# Minibinder replacements against an excisionase family protein

The target is an excisionase family DNA binding protein from Micrococcaceae.

Target sequence: MTTPALERATVAPNPAVEDDIQKLAQFVKRAPSTAGQQAPCLVSPTGERQEIPAEVYDMLTLIVDALSAGRGVSIVPTDAQLTTQQAADHLGISRPTLVKLLEHGDIPFTKVGRHRRVKLEDLIDYENRARQERRQALDALTAEAAADGTYFTPTTSTSTR

Starting binder: SIYFSFSSSSSSSFLIALIAALVALLLIRRRAKEKGLKFKKLKREPRVGGELLTIIYQSDDGKGSDSYAIFLYDDEEARRRRQ

Predicted complex (target, then binder):
Amino acid sequence: MTTPALERATVAPNPAVEDDIQKLAQFVKRAPSTAGQQAPCLVSPTGERQEIPAEVYDMLTLIVDALSAGRGVSIVPTDAQLTTQQAADHLGISRPTLVKLLEHGDIPFTKVGRHRRVKLEDLIDYENRARQERRQALDALTAEAAADGTYFTPTTSTSTR
Amino acid sequence: SIYFSFSSSSSSSFLIALIAALVALLLIRRRAKEKGLKFKKLKREPRVGGELLTIIYQSDDGKGSDSYAIFLYDDEEARRRRQ
Repeated sequence: MTTPALERATVAPNPAVEDDIQKLAQFVKRAPSTAGQQAPCLVSPTGERQEIPAEVYDMLTLIVDALSAGRGVSIVPTDAQLTTQQAADHLGISRPTLVKLLEHGDIPFTKVGRHRRVKLEDLIDYENRARQERRQALDALTAEAAADGTYFTPTTSTSTR
Repeated sequence: SIYFSFSSSSSSSFLIALIAALVALLLIRRRAKEKGLKFKKLKREPRVGGELLTIIYQSDDGKGSDSYAIFLYDDEEARRRRQ
């Protein structure tokens, strides 16, 4: 049994088909996920019904919302092991900078022989923490500058000699 | 390991992506069941360029688990050009 190919595809718009598809998208977004008594189902052309597991339907509605807003979707195992170069590429930093983060204990890692490996899950966690901390620091600095009405002037103290 | 990536640029592509997403989620669930894991939790976290959903499957004794990241990108190009 072959797994269906999942590729990015572009299909020319068809107004009649597009309207029906938009109605389907709105129906999925509006349909109650867990509030009603009735489980969502797939119905075959022969009338057979297969219930959709509740957790699958809940995830599907979130994906539908993203897709209908023109967003992309990727699904990846969180235990995916990345090399230090792959992890650096994910964060958009140099490999030496990533190695410093690993050595400082900012991101958990393991070794396979001489090579370091970083789980995608741990990389994602670090990225979220780091971004939140930078945003909070910038918000605090902006609030202080606005309240004081004073702009930070770059120091030229070495030039005062 | 299973990696799925899709996006929709038209209503016709939307149906294809929807079916592909459903199939992907059912395959993930089936593989978890084959390992004796059950759905435990779905986490939602904001991130630069989109949202991250984490699906967690876990055994009854808590010792076995699998989890999957679902990235919901604001734009496919942003996913490739992050930072």

All structures and binding effects described here are computed predictions, not measurements.

## Phe14→Tyr and Leu52→Phe

Binder Phe14, in the first helix, rests against target Ala25, Val64, Leu67 and Ser68, while Leu52, in the third strand, meets target Ile124. With both replacements engineered in, the target is predicted to find the binder a looser partner.

Tyr14 keeps target Leu67 and hydrogen-bonds to Ser68, and Phe52 still meets Ile124. Binder Tyr73 loses contacts with target Arg71 and Ser74, so the cost may extend beyond the replaced positions. The starting design stays.

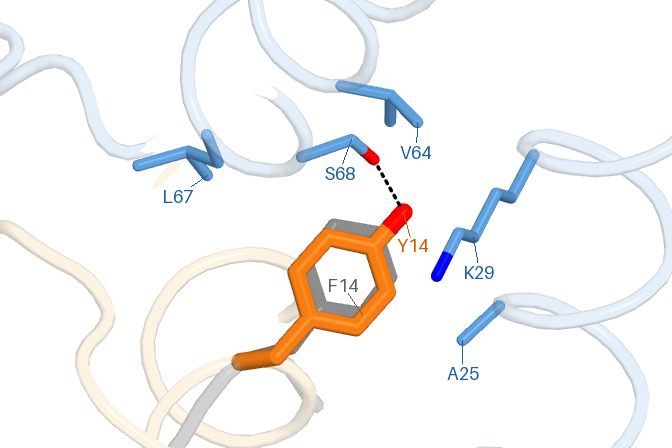
Phe14→Tyr near target Ala25, Val64, Leu67 and Ser68 (blue), with the old side chain (gray) overlaid on the pose of the new (orange). Throughout, dashed lines are the polar contacts of just the one model drawn; the text follows the consensus of the predictions, so the two can differ.

## Ser9→Phe, Glu51→Gln and Tyr57→Ala

Binder Glu51 forms a salt bridge with target Arg71, its strand neighbor Tyr57 grazes target Met59, and loop residue Ser9 has no lasting partner. As a result of these replacements, much predicted affinity is lost.

The mutant cannot be placed reliably on the target and is dropped. Removing the salt bridge may contribute, but its effect is not isolated.

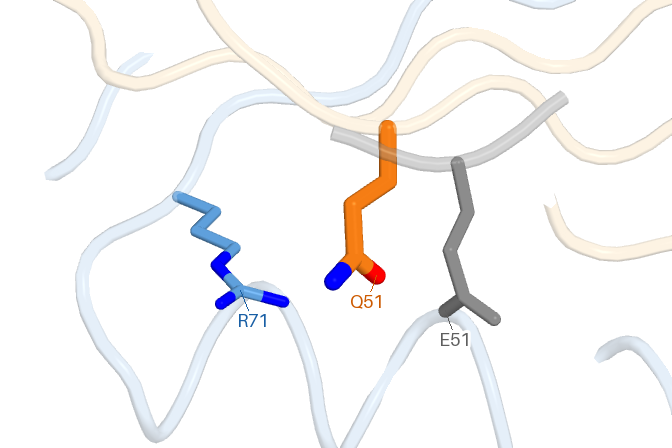
Glu51→Gln beside target Arg71.

## Leu42→Phe, Leu52→Phe and Arg82→Gln

Binder Leu42, in the second strand, lies against target Met59, and Leu52 against target Ile124. Arg82, in the second helix, brushes target His90. For this mutant, the model expects binding to fall sharply.

No dependable bound arrangement emerges, perhaps because the added rings crowd sites that fit leucine. The starting design stands.

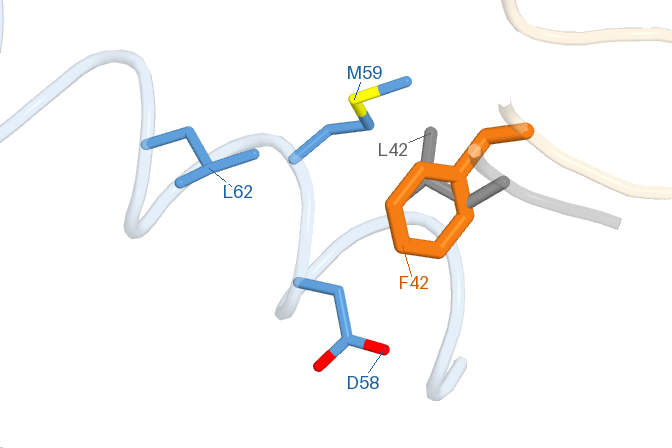
Leu42→Phe near target Asp58, Met59 and Leu62.

## Arg47→Met, Leu52→Met and Arg80→Tyr

Binder loop residue Arg47 pairs with target Glu127, Leu52 meets target Ile124, and helical Arg80 has no stable contact. My read on the prediction: probably a gain in affinity.

Met47 gives up the salt bridge and only skims target Arg131, Met52 retains Ile124, and Tyr80 stays unengaged. Binder Leu18 gains target Leu24. Flexible methionine may let the binder settle better, though no single replacement can be credited. This becomes the best design so far.

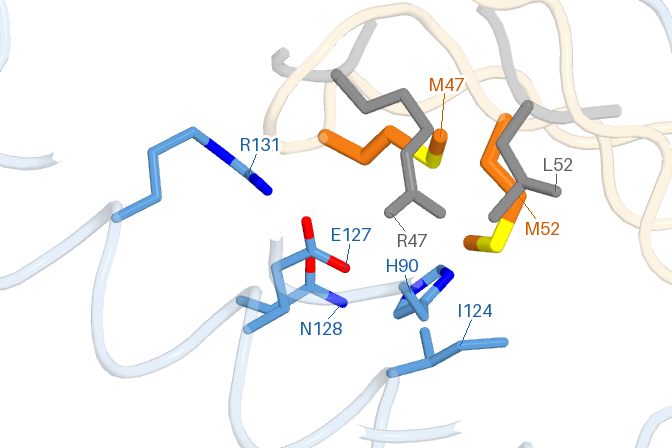
Arg47→Met and Leu52→Met near target His90, Ile124, Glu127 and Arg131.

## Tyr68→Leu, Ala69→Ser and Glu76→Met

In the binder's fourth strand, Tyr68 covers target Val76 and Pro77, and Ala69 pairs backbones with Val76. Helical Glu76 grazes target Gly70 and Gly72. Modelled binding strength seems lower than for the best design so far.

Ser69 keeps the backbone bond, but Leu68 makes only glancing contacts and Met76 none that persist. Losing the ring's broad surface is a plausible cost. The mutant is set aside.

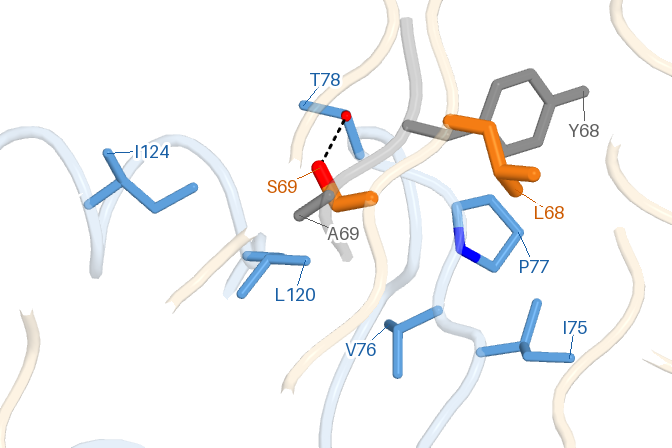
Tyr68→Leu and Ala69→Ser along target Ile75, Val76, Pro77 and Thr78.

## Ile2→Leu and Arg82→Lys

Near the binder's N-terminus, Ile2 lightly touches target Ile75, Val76 and Pro77. Binder Arg82 hydrogen-bonds to the backbone of target His90. With these replacements, the target is expected to find an essentially unchanged partner.

Leu2 makes the same light contacts, and Lys82 bonds to the backbones of target Asp89 and His90. Conserved chemistry probably explains the tie, and neither replacement is kept.

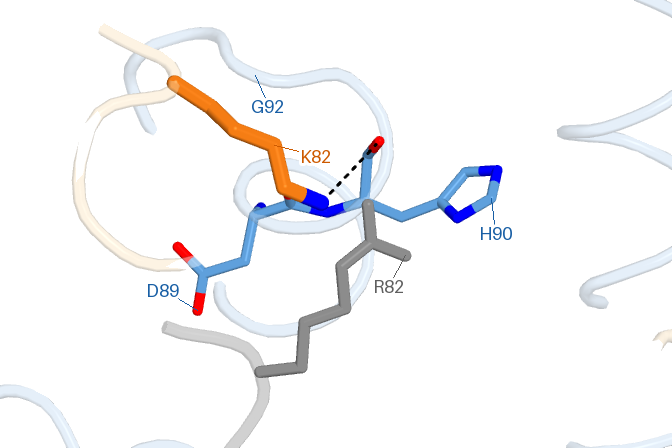
Arg82→Lys near target Asp89, His90 and Gly92, with the old binder overlaid on the new pose.

## Phe4→Ala and Tyr80→Arg

Binder Phe4, in the first strand, meets target Ile75 through both backbone and ring, while Tyr80 has no regular partner. As a result of these replacements, predicted affinity is gained.

Ala4 keeps only the backbone bond, Arg80 remains unengaged, and binder Tyr68 loses target Val76. The contacts do not explain the gain, but the ring appears dispensable. Both replacements carry forward.

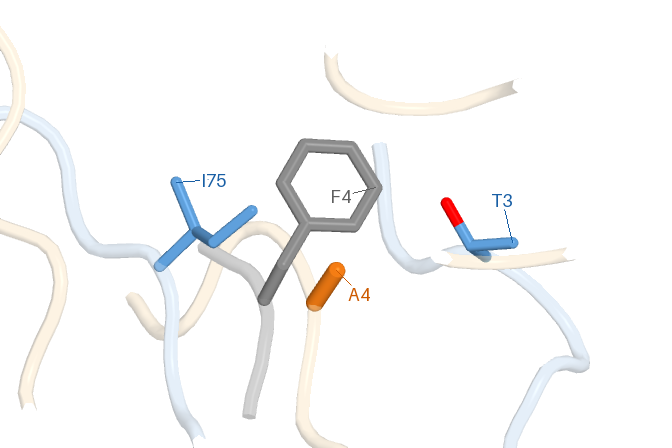
Phe4→Ala near target Thr3 and Ile75.

## Leu22→Arg, Ile28→Val and Phe71→Tyr

In the binder's first helix, Leu22 sits against target Leu42 and Leu60, and Ile28 skims target Ile75. Binder Phe71 pairs backbones with target Ser74 and contacts Ser74, Val76, His90 and Leu120. Here the model expects binding to fall steeply.

The mutant has no trustworthy pose and is discarded. Placing a charge among leucines is the likeliest cause, although the other replacements may contribute.

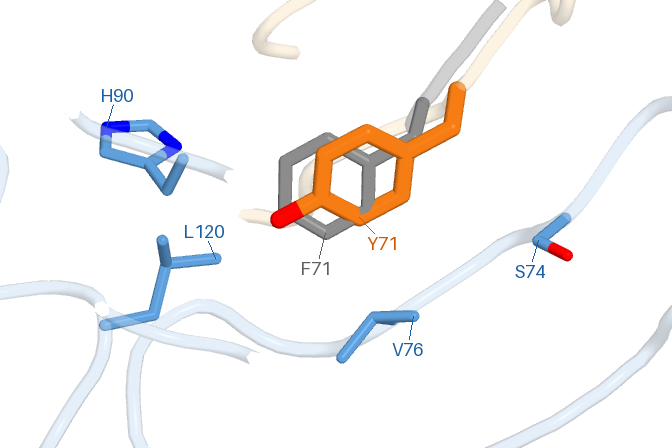
Phe71→Tyr among target Ser74, Val76, His90 and Leu120.

## Tyr3→Arg and Phe6→Asp

Binder Tyr3 and Phe6 form backbone bonds with target Ile75 and Val73, respectively, and their rings together cover Val73, Ile75 and Pro77. My read on the computed result: probably a loss in affinity.

Neither new residue holds a contact, the pose shifts, and binder Ala4 and Ser5 lose their hydrogen bonds to the target. Charged side chains probably suit this nonpolar strand poorly. Neither is retained.

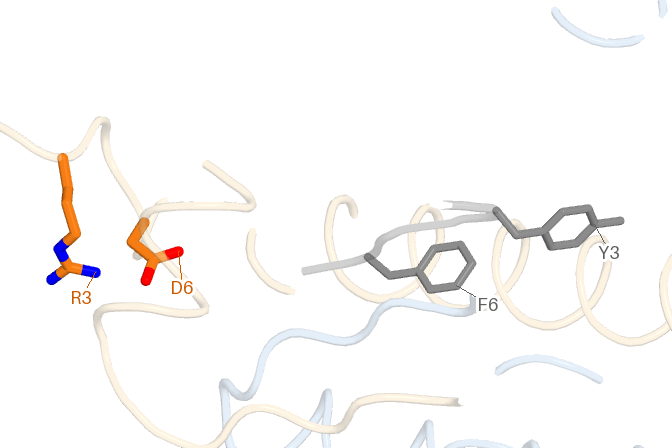
Tyr3→Arg and Phe6→Asp, with the old binder overlaid on the new pose.

## Ser12→Glu, Phe71→Leu and Arg82→Phe

Binder Ser12, in the first helix, touches target Val11. Phe71 spans target Ser74, Val76, His90 and Leu120, and Arg82 engages target Asp89 and His90. Predicted binding seems weaker than for the best design so far.

Glu12 disengages, Leu71 keeps only Ser74, and Phe82 keeps only His90. Leucine may lack the reach for target Leu120, but all three positions shed contacts. The mutant is dropped.

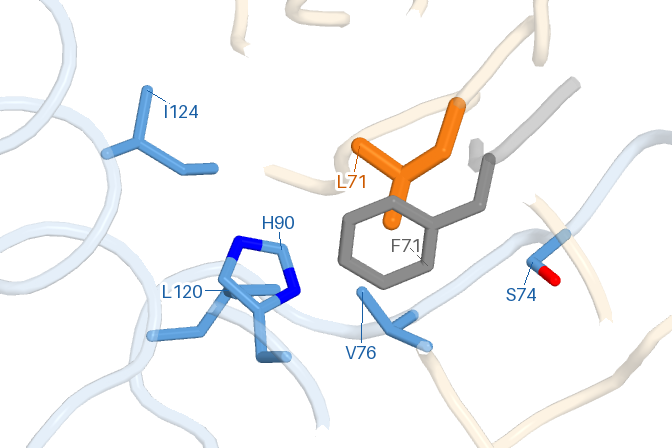
Phe71→Leu near target Ser74, Val76, His90 and Leu120.

## Ser7→Asp, Ser11→Pro and Phe14→Tyr

Binder loop residue Ser7 brushes target Leu67 and Gly72. Ser11 touches target Val17 and Ile21 and hydrogen-bonds to Glu18, while Phe14 meets target Ile21 and Leu67. With these replacements built in, the target is predicted to hold the binder more loosely.

Asp7 has no steady partner, Pro11 only grazes Val17, and Tyr14 keeps just Ile21. Proline lacks serine's hydroxyl, which may loosen the start of the helix from the target. None is kept.

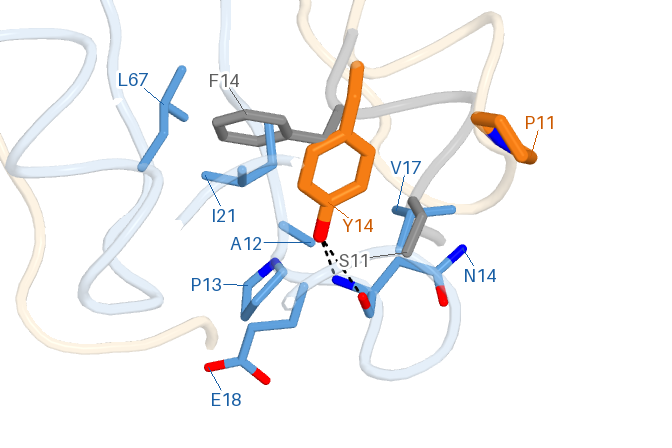
Ser11→Pro and Phe14→Tyr near target Val17, Glu18, Ile21 and Leu67.

## Phe14→Lys, Thr54→Ile and Phe71→Met

Binder Phe14 rests on target Ile21 and Leu67, and Phe71 on target Ser74, Val76, His90 and Leu120. Thr54, in the third strand, has no lasting contact. These replacements bring a gain in computed affinity.

Lys14 retains Ile21, Ile54 skims target Ile124, and Met71 keeps Leu120 and the backbone bond to Ser74. Binder Tyr3, Leu25 and Phe39 gain target Ala80, Ile75 and Met59, respectively, suggesting a better overall fit despite lost local packing. All three carry forward.

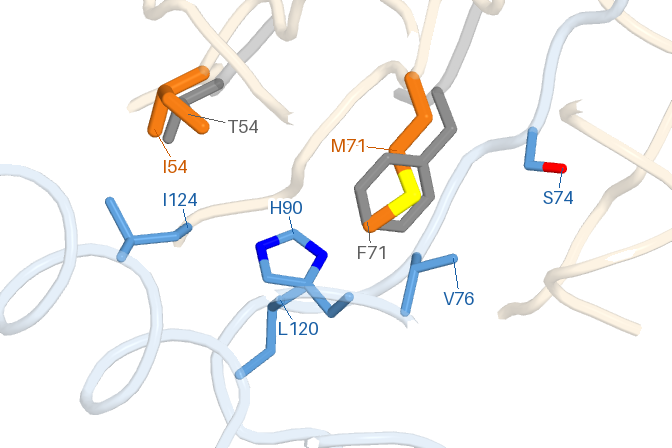
Phe71→Met and Thr54→Ile near target Ser74, Leu120 and Ile124.

## Tyr3→Phe, Ile16→Ala and Met47→Arg

Binder Tyr3 lies on target Val76, Pro77 and Ala80, helical Ile16 on target Val11, and Met47 on target His90. For this combination, the model expects binding to fall.

Phe3 meets target Leu6, Ile75 and Pro77, Ala16 loses Val11, and Arg47 hydrogen-bonds to His90 without recovering its earlier salt bridge. Reduced nonpolar contact at positions 16 and 47 may be responsible. The best design so far stays.

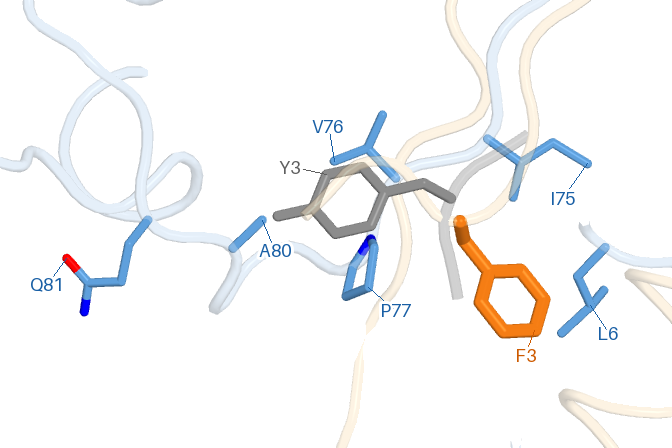
Tyr3→Phe near target Leu6, Ile75, Pro77 and Ala80.

## Gly50→Asp and Tyr73→Ser

Binder loop residue Gly50 grazes target Arg71. Tyr73, in the fourth strand, bonds through its backbone to target Arg71 and Gly72 and covers Gly72, Val73 and Ser74. My read on this prediction: probably a large loss in affinity.

Ser73 keeps the backbone bonds and adds a hydrogen bond to Gly72, but the ring's packing vanishes. Asp50 still only brushes Arg71. Lost aromatic surface, lost glycine flexibility or both could be responsible. The mutant is discarded.

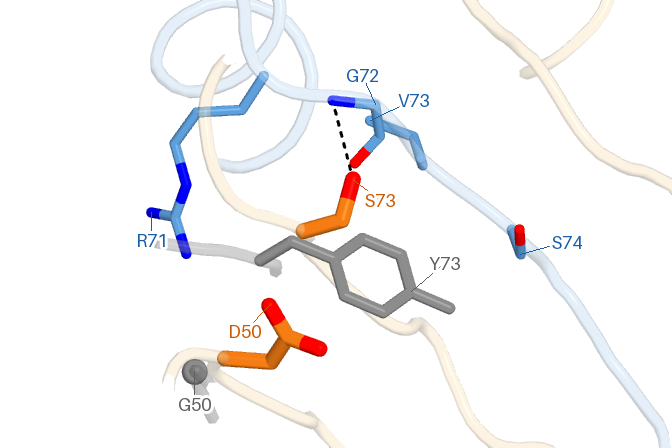
Tyr73→Ser and Gly50→Asp beside target Arg71, Gly72, Val73 and Ser74.

## Ala4→Phe, Met52→Leu and Met71→Phe

These replacements restore starting residues. Binder Ala4 pairs with target Ile75, Met52 contacts target His90 and Ile124, and Met71 pairs with target Ser74 and reaches Leu120. Computed binding strength seems lower than for the best design so far.

Both rings regain packing, but Leu52 loses His90, binder Tyr3 loses target Pro77 and Ala80, and binder Leu25 loses target Ile75. Local bulk may compromise the fit elsewhere. The reversions are not kept.

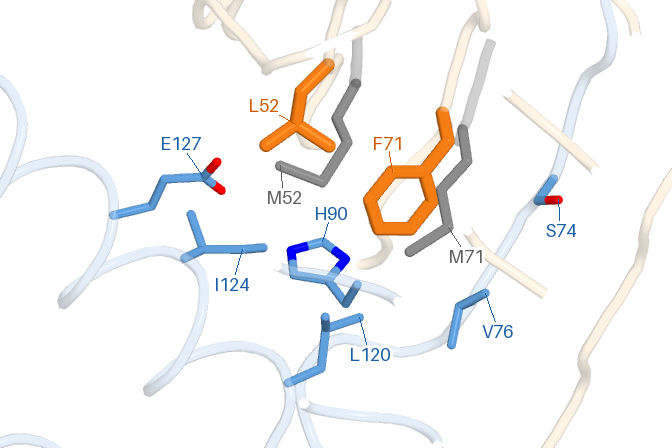
Met71→Phe and Met52→Leu near target Ser74, His90, Leu120 and Ile124.

## The best design and what this target wants

The best design overall carries Phe4→Ala, Phe14→Lys, Arg47→Met, Leu52→Met, Thr54→Ile and Phe71→Met. It is predicted to bind far better than the start, with a confidently modelled interface.

Final binder: SIYASFSSSSSSSKLIALIAALVALLLIRRRAKEKGLKFKKLKREPMVGGEMLIIIYQSDDGKGSDSYAIMLYDDEEARRRRQ

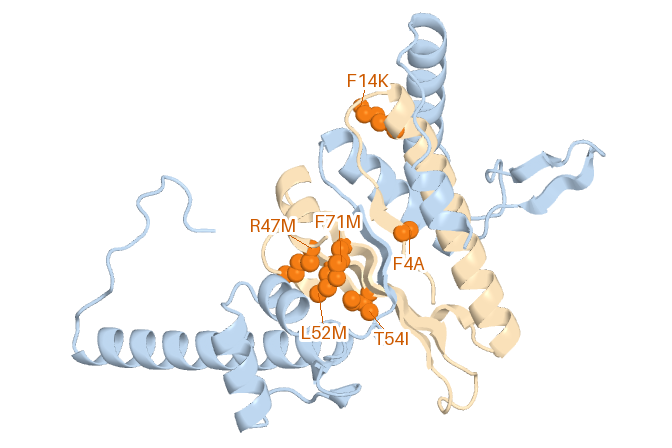
The final complex, with the target pale blue, the binder pale orange and side chains that differ from the start as orange spheres.

The predictions favor a binder that pairs backbones with the target's Gly72–Thr78 stretch through binder positions 4, 6, 67, 69, 71 and 73. Aromatic side chains at binder positions 3, 6, 68 and 73 cover this stretch, while alanine suffices at 4. Binder Leu18, Leu22 and Leu25 supply a nonpolar helix face for target Val56, Met59, Leu60 and Val64. Binder Arg29 and Glu51 add salt bridges to target Glu55 and Arg71.

Near target His90, Leu120 and Ile124, the favored designs have flexible methionines at binder positions 47, 52 and 71. The predictions discourage charges at binder positions 3, 6 and 22, smaller side chains at 68 and 73, tyrosine at 14 and phenylalanine at 52. Every mutant combines replacements, so each positional preference remains an inference.